# Fitting a nanobody to an iron-only hydrogenase system regulator

An arginine stands out on a loop of this target, a bacterial iron-only hydrogenase system regulator, offering both a positive charge and a flat face to pack against. Beside it lie β-strands and a helical patch. The binder is a nanobody, and all structures and binding outcomes here are computed, not measured.

Target sequence: MATTIAVIGIIVEDMSSTPKLNAILHEHRTKIVGRMGLPYRQRGVHVISIVIDAPTEEISALTDRVSELPGVHAKTAYSNVVTDG

Starting nanobody: QVQLQESGGGLVQAGSSLRLACAATGSVSGIYAMGWYRQAPGKQRGMVAIIEIGGKTYYADSVKGRFTISRDNAKNTVYLQMNSLKPEDTATYYCHAEKRTIEGYSQWFDAYWGQGTQVTVSS

Co-folded model of the target and the binder:
Amino acid sequence: MATTIAVIGIIVEDMSSTPKLNAILHEHRTKIVGRMGLPYRQRGVHVISIVIDAPTEEISALTDRVSELPGVHAKTAYSNVVTDG
Amino acid sequence: QVQLQESGGGLVQAGSSLRLACAATGSVSGIYAMGWYRQAPGKQRGMVAIIEIGGKTYYADSVKGRFTISRDNAKNTVYLQMNSLKPEDTATYYCHAEKRTIEGYSQWFDAYWGQGTQVTVSS
């Protein structure tokens, strides 16, 4: 199955969601190439950036699933890089 | 894999003080921040005070000047001294810890919560 490289930007406003967020991300850990986290305490949020290499449908589903958590907002930037999986 | 144990909550009159404590045990390597959040019924859990491993502190505006967070690094324990308590401080207070783990190119950011301790401030 073809895969693509994307970056998922996540803003966490409700820190009570972080255990579930991390559990969801761990389900996809073999597809996550890199991850960075930044606590931006002046604004009361945490920022997470994820580089993922997966089928587009899996990336989209992950983005949607993460965004369903209370106080968690995600946006995905897709690249033009396509791999054969 | 991090266990947080709170103590020190209770029922007090307005104007009183309380001191909360929270000890972290288990896989405590990599904890870079500890502190307290609180949640009243029907509200989102909100930050009260955070202390980072280097000693930098953060407070919610509603508690500045009244609450003081401190840390005993040797015991992985944080304390919250709560002075001049008001009825609006009534909430469940949750100990919070933030742990950072690095695996290759990934920084995993985990948050841990205690079971909560009730603080009730009567007028």

Numbering is sequential along each chain, not by an antibody scheme. The arginine is the target's R41, initially surrounded by the binder's I50, E52, Y58 and E98. CDR3 hydrogen-bonds to the target's strand at R35 and G37, while the framework residues Y37, R45 and W113 cover the target's M15, S16 and P19. Every substitution is in the binder, and each variant is compared with the working design, the best so far.

## Y58F

Y58F, in CDR2, leaves predicted binding essentially unchanged. Phenylalanine lies against the target's R41 as tyrosine does, so the hydroxyl appears dispensable. The working design keeps tyrosine.

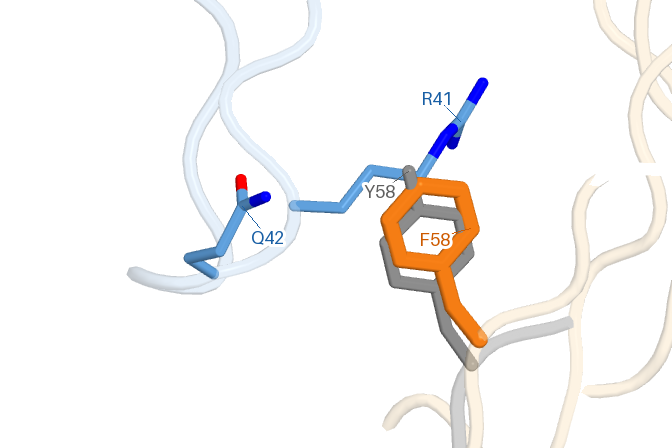
Y58F beside the target's R41 and Q42, with the old side chain gray, the new one orange and target residues blue. Each close-up shows one of several predicted models, with close polar atoms joined by dashes; the text follows the consensus of the predictions, so the two can differ.

## Y58N

With Y58N, the nanobody is a poorer predicted binder. The ring that meets the target's R41 is gone, and no reliable pose emerges. A short amide probably cannot replace a broad aromatic face against arginine.

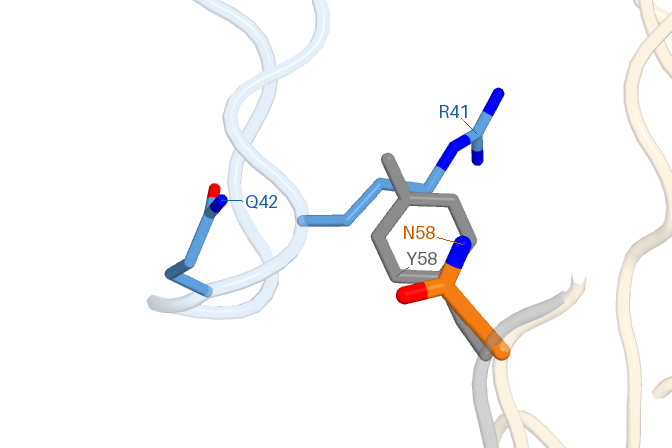
Y58N with the target's R41 and Q42.

## A111H

A111H, in CDR3, is far superior by the score and becomes the working design. Alanine touches the target's T18, whereas histidine reaches both T18 and M15. The binder's R45 also gains backbone hydrogen bonds with the target's D14 and M15 and packing with M15, though the binder's W108 loses touch with the target's R29. The larger ring plausibly fills space beside the helix and settles the neighbouring framework.

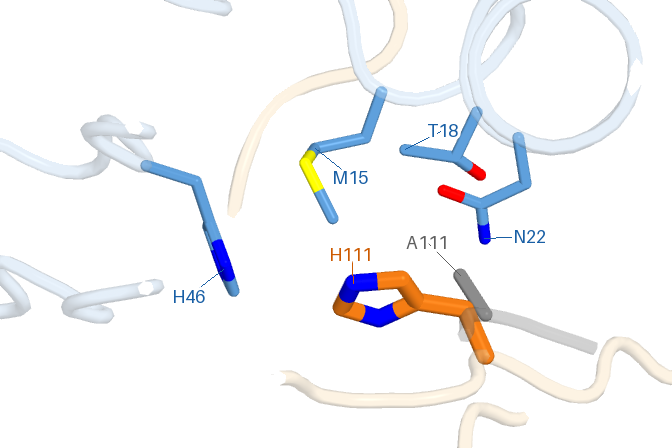
A111H among the target's M15, T18, N22 and H46.

## E98Y

The predicted effect of E98Y, in CDR3, is strongly negative. Glutamate forms a salt bridge with the target's R41, which neutral tyrosine cannot do, and the complex can no longer be modelled with confidence.

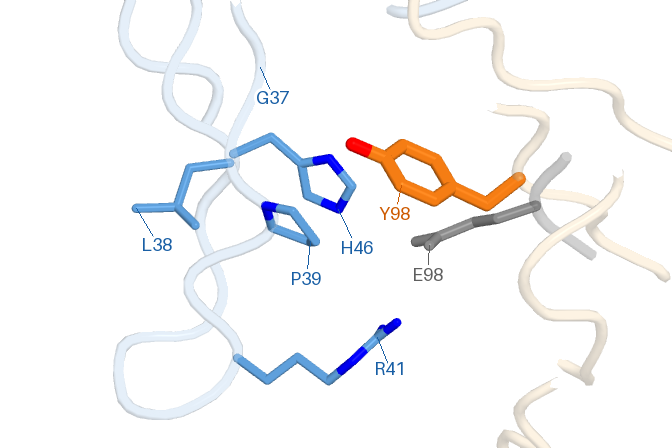
E98Y near the target's G37, L38, P39, R41 and H46.

## E98V

E98V makes predicted binding much weaker. Valine is smaller than tyrosine but likewise offers no charge to the target's R41, and its placement is uncertain.

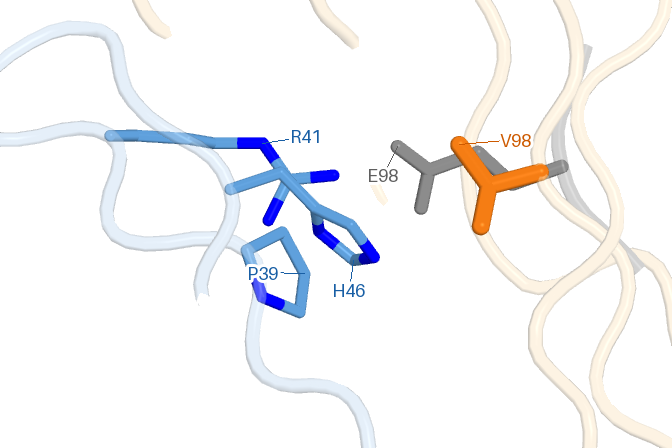
E98V with the target's P39, R41 and H46.

## E98S

E98S is also a far poorer predicted binder, with no dependable pose. Serine is small and polar, so crowding or hydrophobicity alone cannot account for this series. The common loss is the carboxylate that pairs with the target's R41.

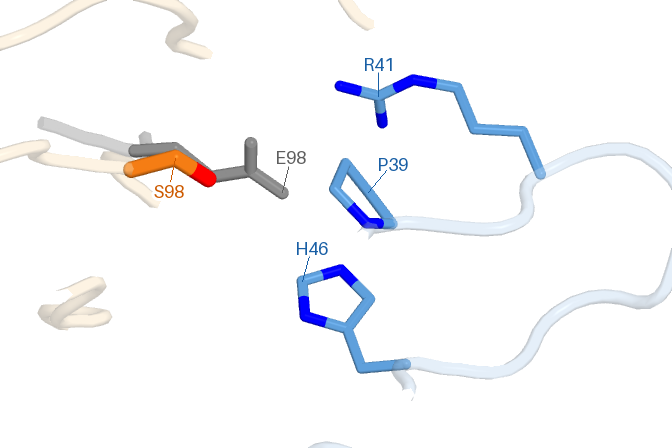
E98S with the target's P39, R41 and H46.

## A33W

A33W, in CDR1, is far inferior by the score. Alanine only grazes the target's R41, and tryptophan leaves the binding arrangement unresolved. There may be no room for an indole so close to the arginine.

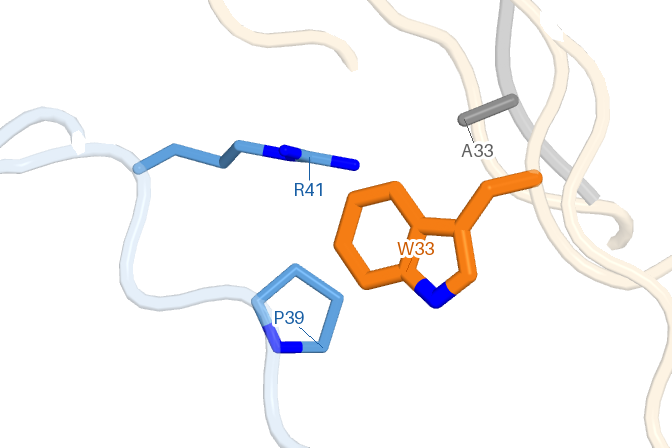
A33W beside the target's P39 and R41.

## Y105K

Predicted binding is weaker with Y105K, in CDR3. Tyrosine brushes the target's R35, while lysine makes equally faint contact with V33 and G34. These contacts explain little, although a positive charge near R35 could be unwelcome.

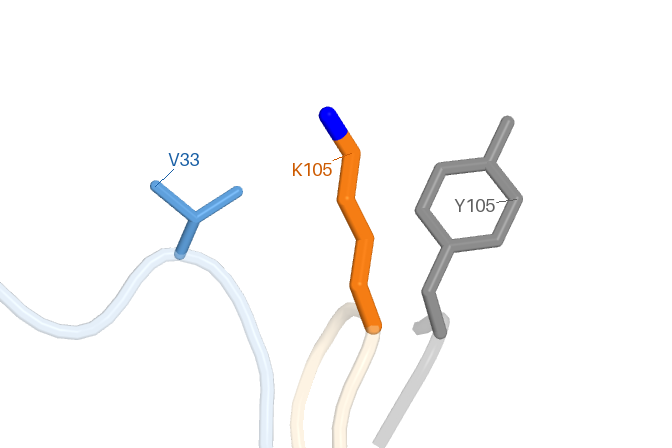
Y105K near the target's V33.

## Y32F

Y32F, in CDR1, has no appreciable predicted effect and is not retained. Either ring sits at the fringe of the target's R41, and the hydroxyl seems to add little.

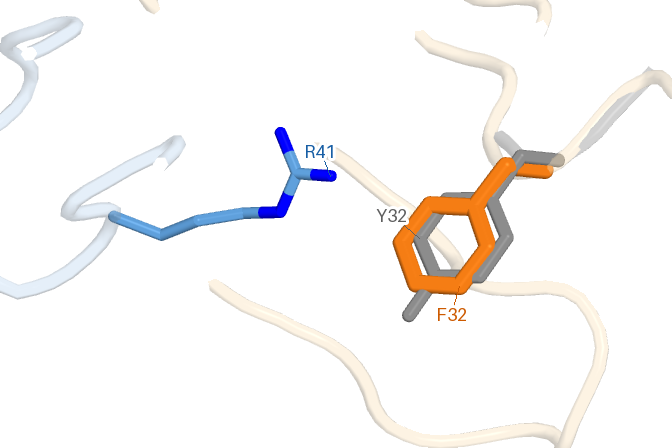
Y32F with the target's R41.

## S106Q

S106Q, in CDR3, gives a better predicted binder and is carried forward. Serine hydrogen-bonds to the backbone of the target's R35. The longer glutamine reaches the backbone of I32 instead, lying along G34 and R35.

The binder's Y105 now pairs backbone to backbone with the target's R35, and the binder's F109 recovers a backbone hydrogen bond to the target's N22. Better seating along the strand probably outweighs two lost contacts, from the binder's R45 and Q107 to the target's M15 and M36, respectively.

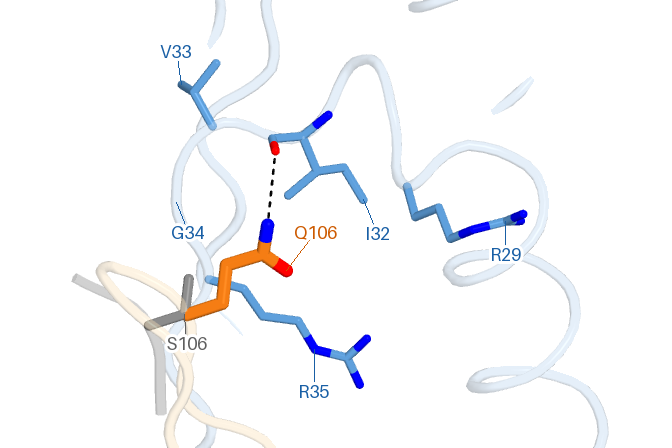
S106Q alongside the target's R29, I32, V33, G34 and R35.

## E98W

E98W has a large negative predicted effect. The salt bridge to the target's R41 is forfeited and no trustworthy pose remains. Aromatic rings can stack with arginine, but here they seem no substitute for an acid.

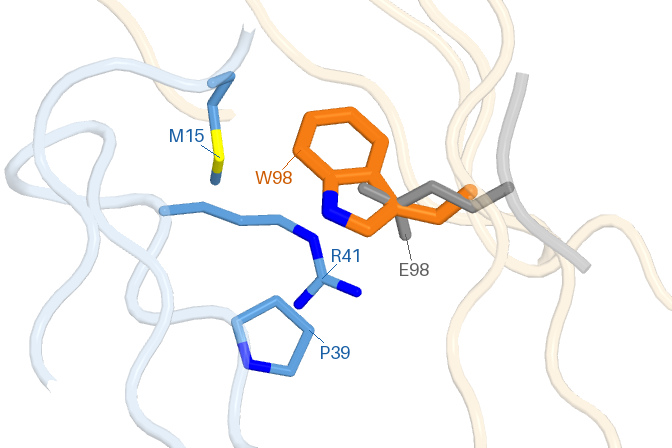
E98W with the target's M15, P39 and R41.

## I50L

I50L, in CDR2, is about level by the score, so isoleucine stays. Both isomers rest against the target's R41. The binder's Q44 gains a hydrogen bond to the target's E13 backbone, while its R45 loses the bond to the target's D14 and its M47 loses contact with R41, apparently at no net cost.

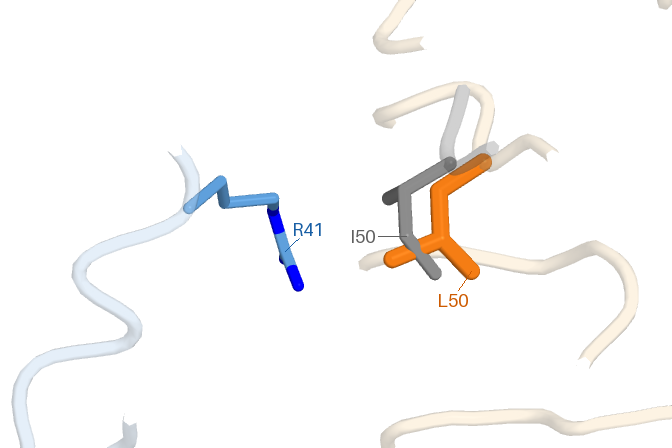
I50L against the target's R41.

## D110L

With D110L, in CDR3, predicted binding is much weaker. Aspartate only skims the target's N22, and leucine makes no consistent contact. The binder's M47 gains contact with the target's G44, but the binder's F109 loses its backbone hydrogen bond to N22. Aspartate may therefore matter indirectly, by holding the loop in shape.

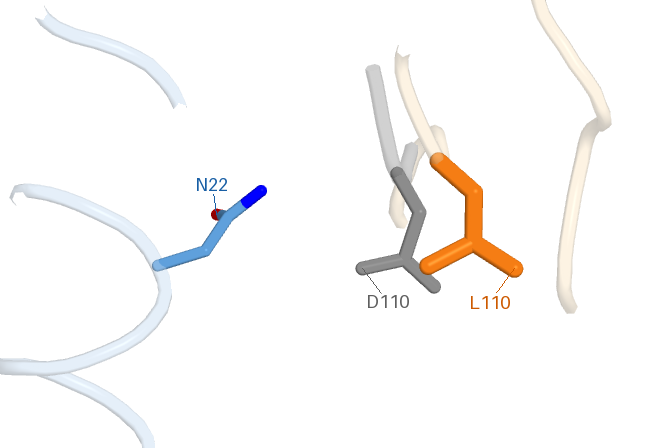
D110L near the target's N22.

## Y58Q

Y58Q is a much poorer predicted binder. Glutamine still reaches the target's R41, but the binder's M47 and E52 lose their packing with it, and the binder's R45 loses its bond to the target's D14. Together with the asparagine and phenylalanine variants, this suggests that an aromatic face helps organize the arginine's surroundings.

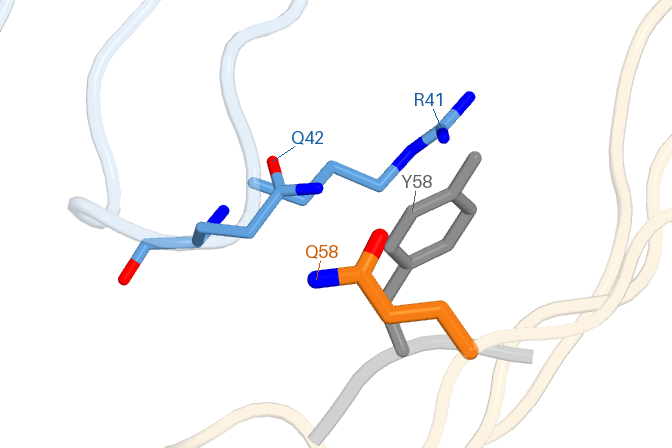
Y58Q beside the target's R41 and Q42.

## A33V

The predicted effect of A33V is sharply negative. Alanine's light touch on the target's R41 gives way to an ill-defined complex. Since valine fares badly as well as tryptophan, even modest extra bulk may be too much.

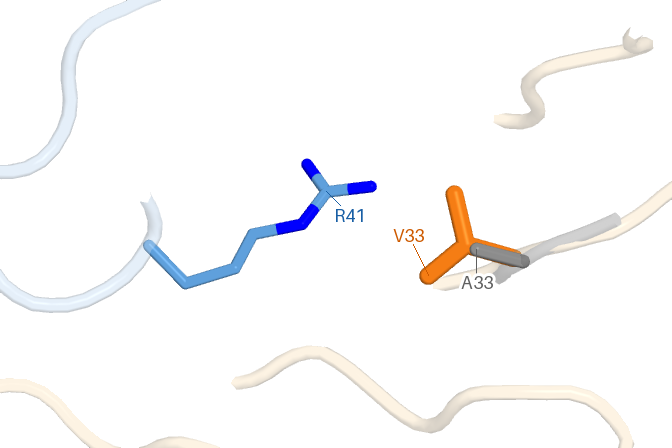
A33V with the target's R41.

## Q107L

Q107L, in CDR3, is far inferior by the score. Glutamine pairs its backbone with the target's R35 and G37, and its side chain also bonds to the G37 backbone. Leucine keeps only the R35 pairing, so the amide likely secures this stretch of loop.

New packing by the binder's Q106, W108 and W113, against the target's I32, L25 and S16 respectively, does not compensate. The binder's R45 and M47 also lose their links to the target's D14 and R41, but I50L tolerates those same losses.

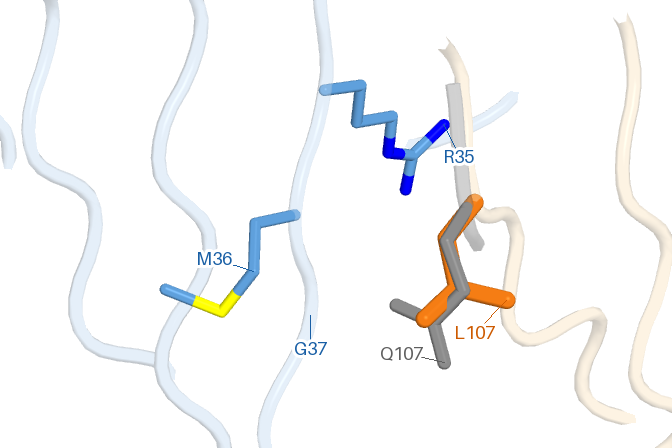
Q107L along the target's R35, M36 and G37.

## I50P

Predicted binding is stronger with I50P, which joins the working design. Proline contacts the target's R41 as isoleucine does, and the binder's M47 gains contact with the target's G44. That contact also appears with D110L, so it is an incomplete explanation. The compact, rigid ring may fit around the arginine better than isoleucine or leucine.

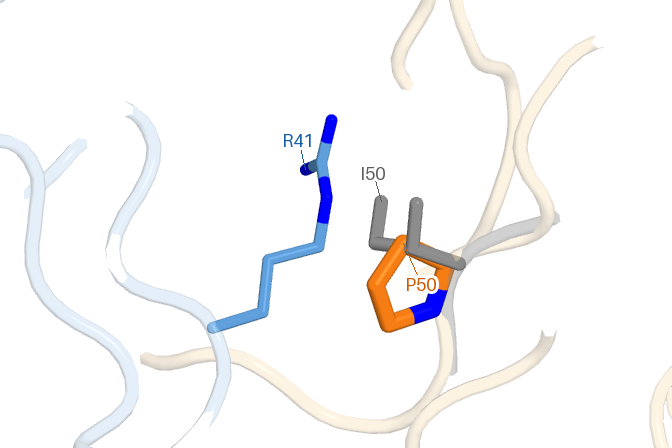
I50P against the target's R41.

## Y105L

Y105L makes no real difference to predicted binding, and tyrosine remains. Both residues bond to the target's R35 through the backbone, which probably explains why the ring is replaceable. The earlier lysine variant cautions against assuming that any side chain will do.

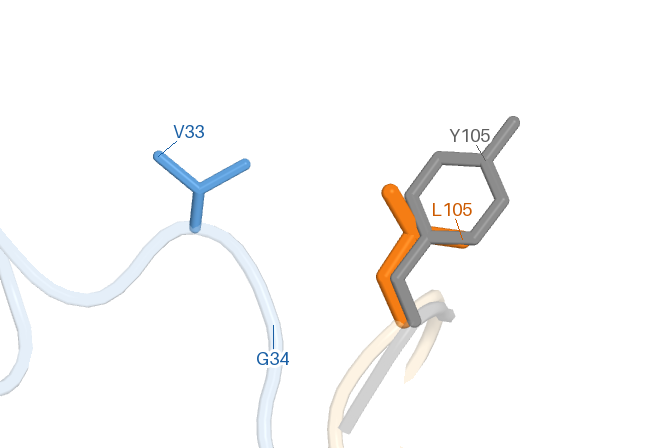
Y105L near the target's V33 and G34.

## Y58F alongside P50

Repeated in the updated working design, Y58F is again neutral by the score and is not adopted. Either ring covers the target's R41, so the hydroxyl still seems unnecessary.

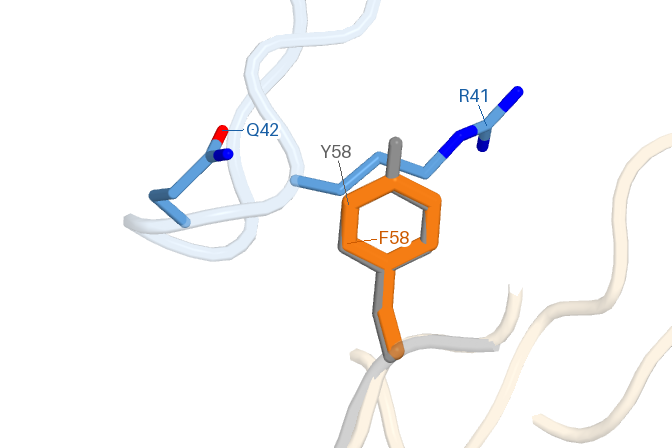
Y58F with the target's R41 and Q42.

## The resulting design

The best design combines A111H, S106Q and I50P. It is a far better predicted binder than the starting nanobody, and its interface is modelled with confidence.

Final sequence: QVQLQESGGGLVQAGSSLRLACAATGSVSGIYAMGWYRQAPGKQRGMVAPIEIGGKTYYADSVKGRFTISRDNAKNTVYLQMNSLKPEDTATYYCHAEKRTIEGYQQWFDHYWGQGTQVTVSS

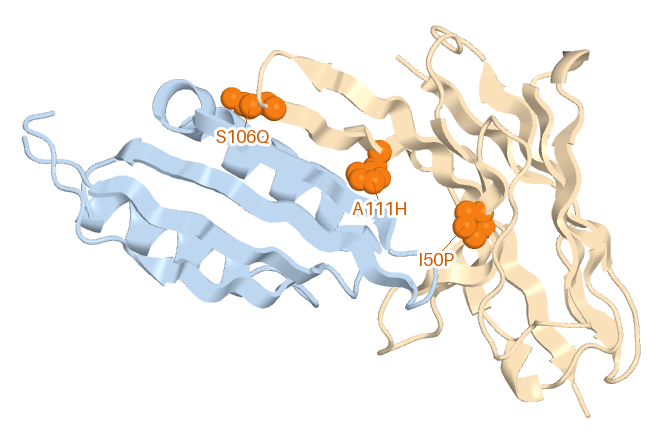
The final complex, with the target pale blue, the binder pale orange and side chains that differ from the start as orange spheres.

## What this target wants

Around the target's R41, the predictions favor an acid at binder position 98, an aromatic ring at 58, proline at 50 and a small alanine at 33. The binder's E52 supplies a second salt bridge, though it is never varied.

Along the target's strand from I32 to G37, they favor backbone pairing by CDR3, with glutamines at binder positions 106 and 107 whose amides reach the target's main chain. Position 105 accepts tyrosine or leucine. At the helical patch, they favor histidine at binder position 111 beside the target's T18, with the unvaried framework residues Y37, R45 and W113 covering the region around the target's M15.

In the binder, the predictions argue against removing the charge at 98, enlarging 33, placing an amide at 58 or lysine at 105, and putting leucine at 107 or 110. Positions 33 and 110 scarcely meet the target, yet their substitutions carry large predicted costs, so light contact is no assurance that a residue is free to change.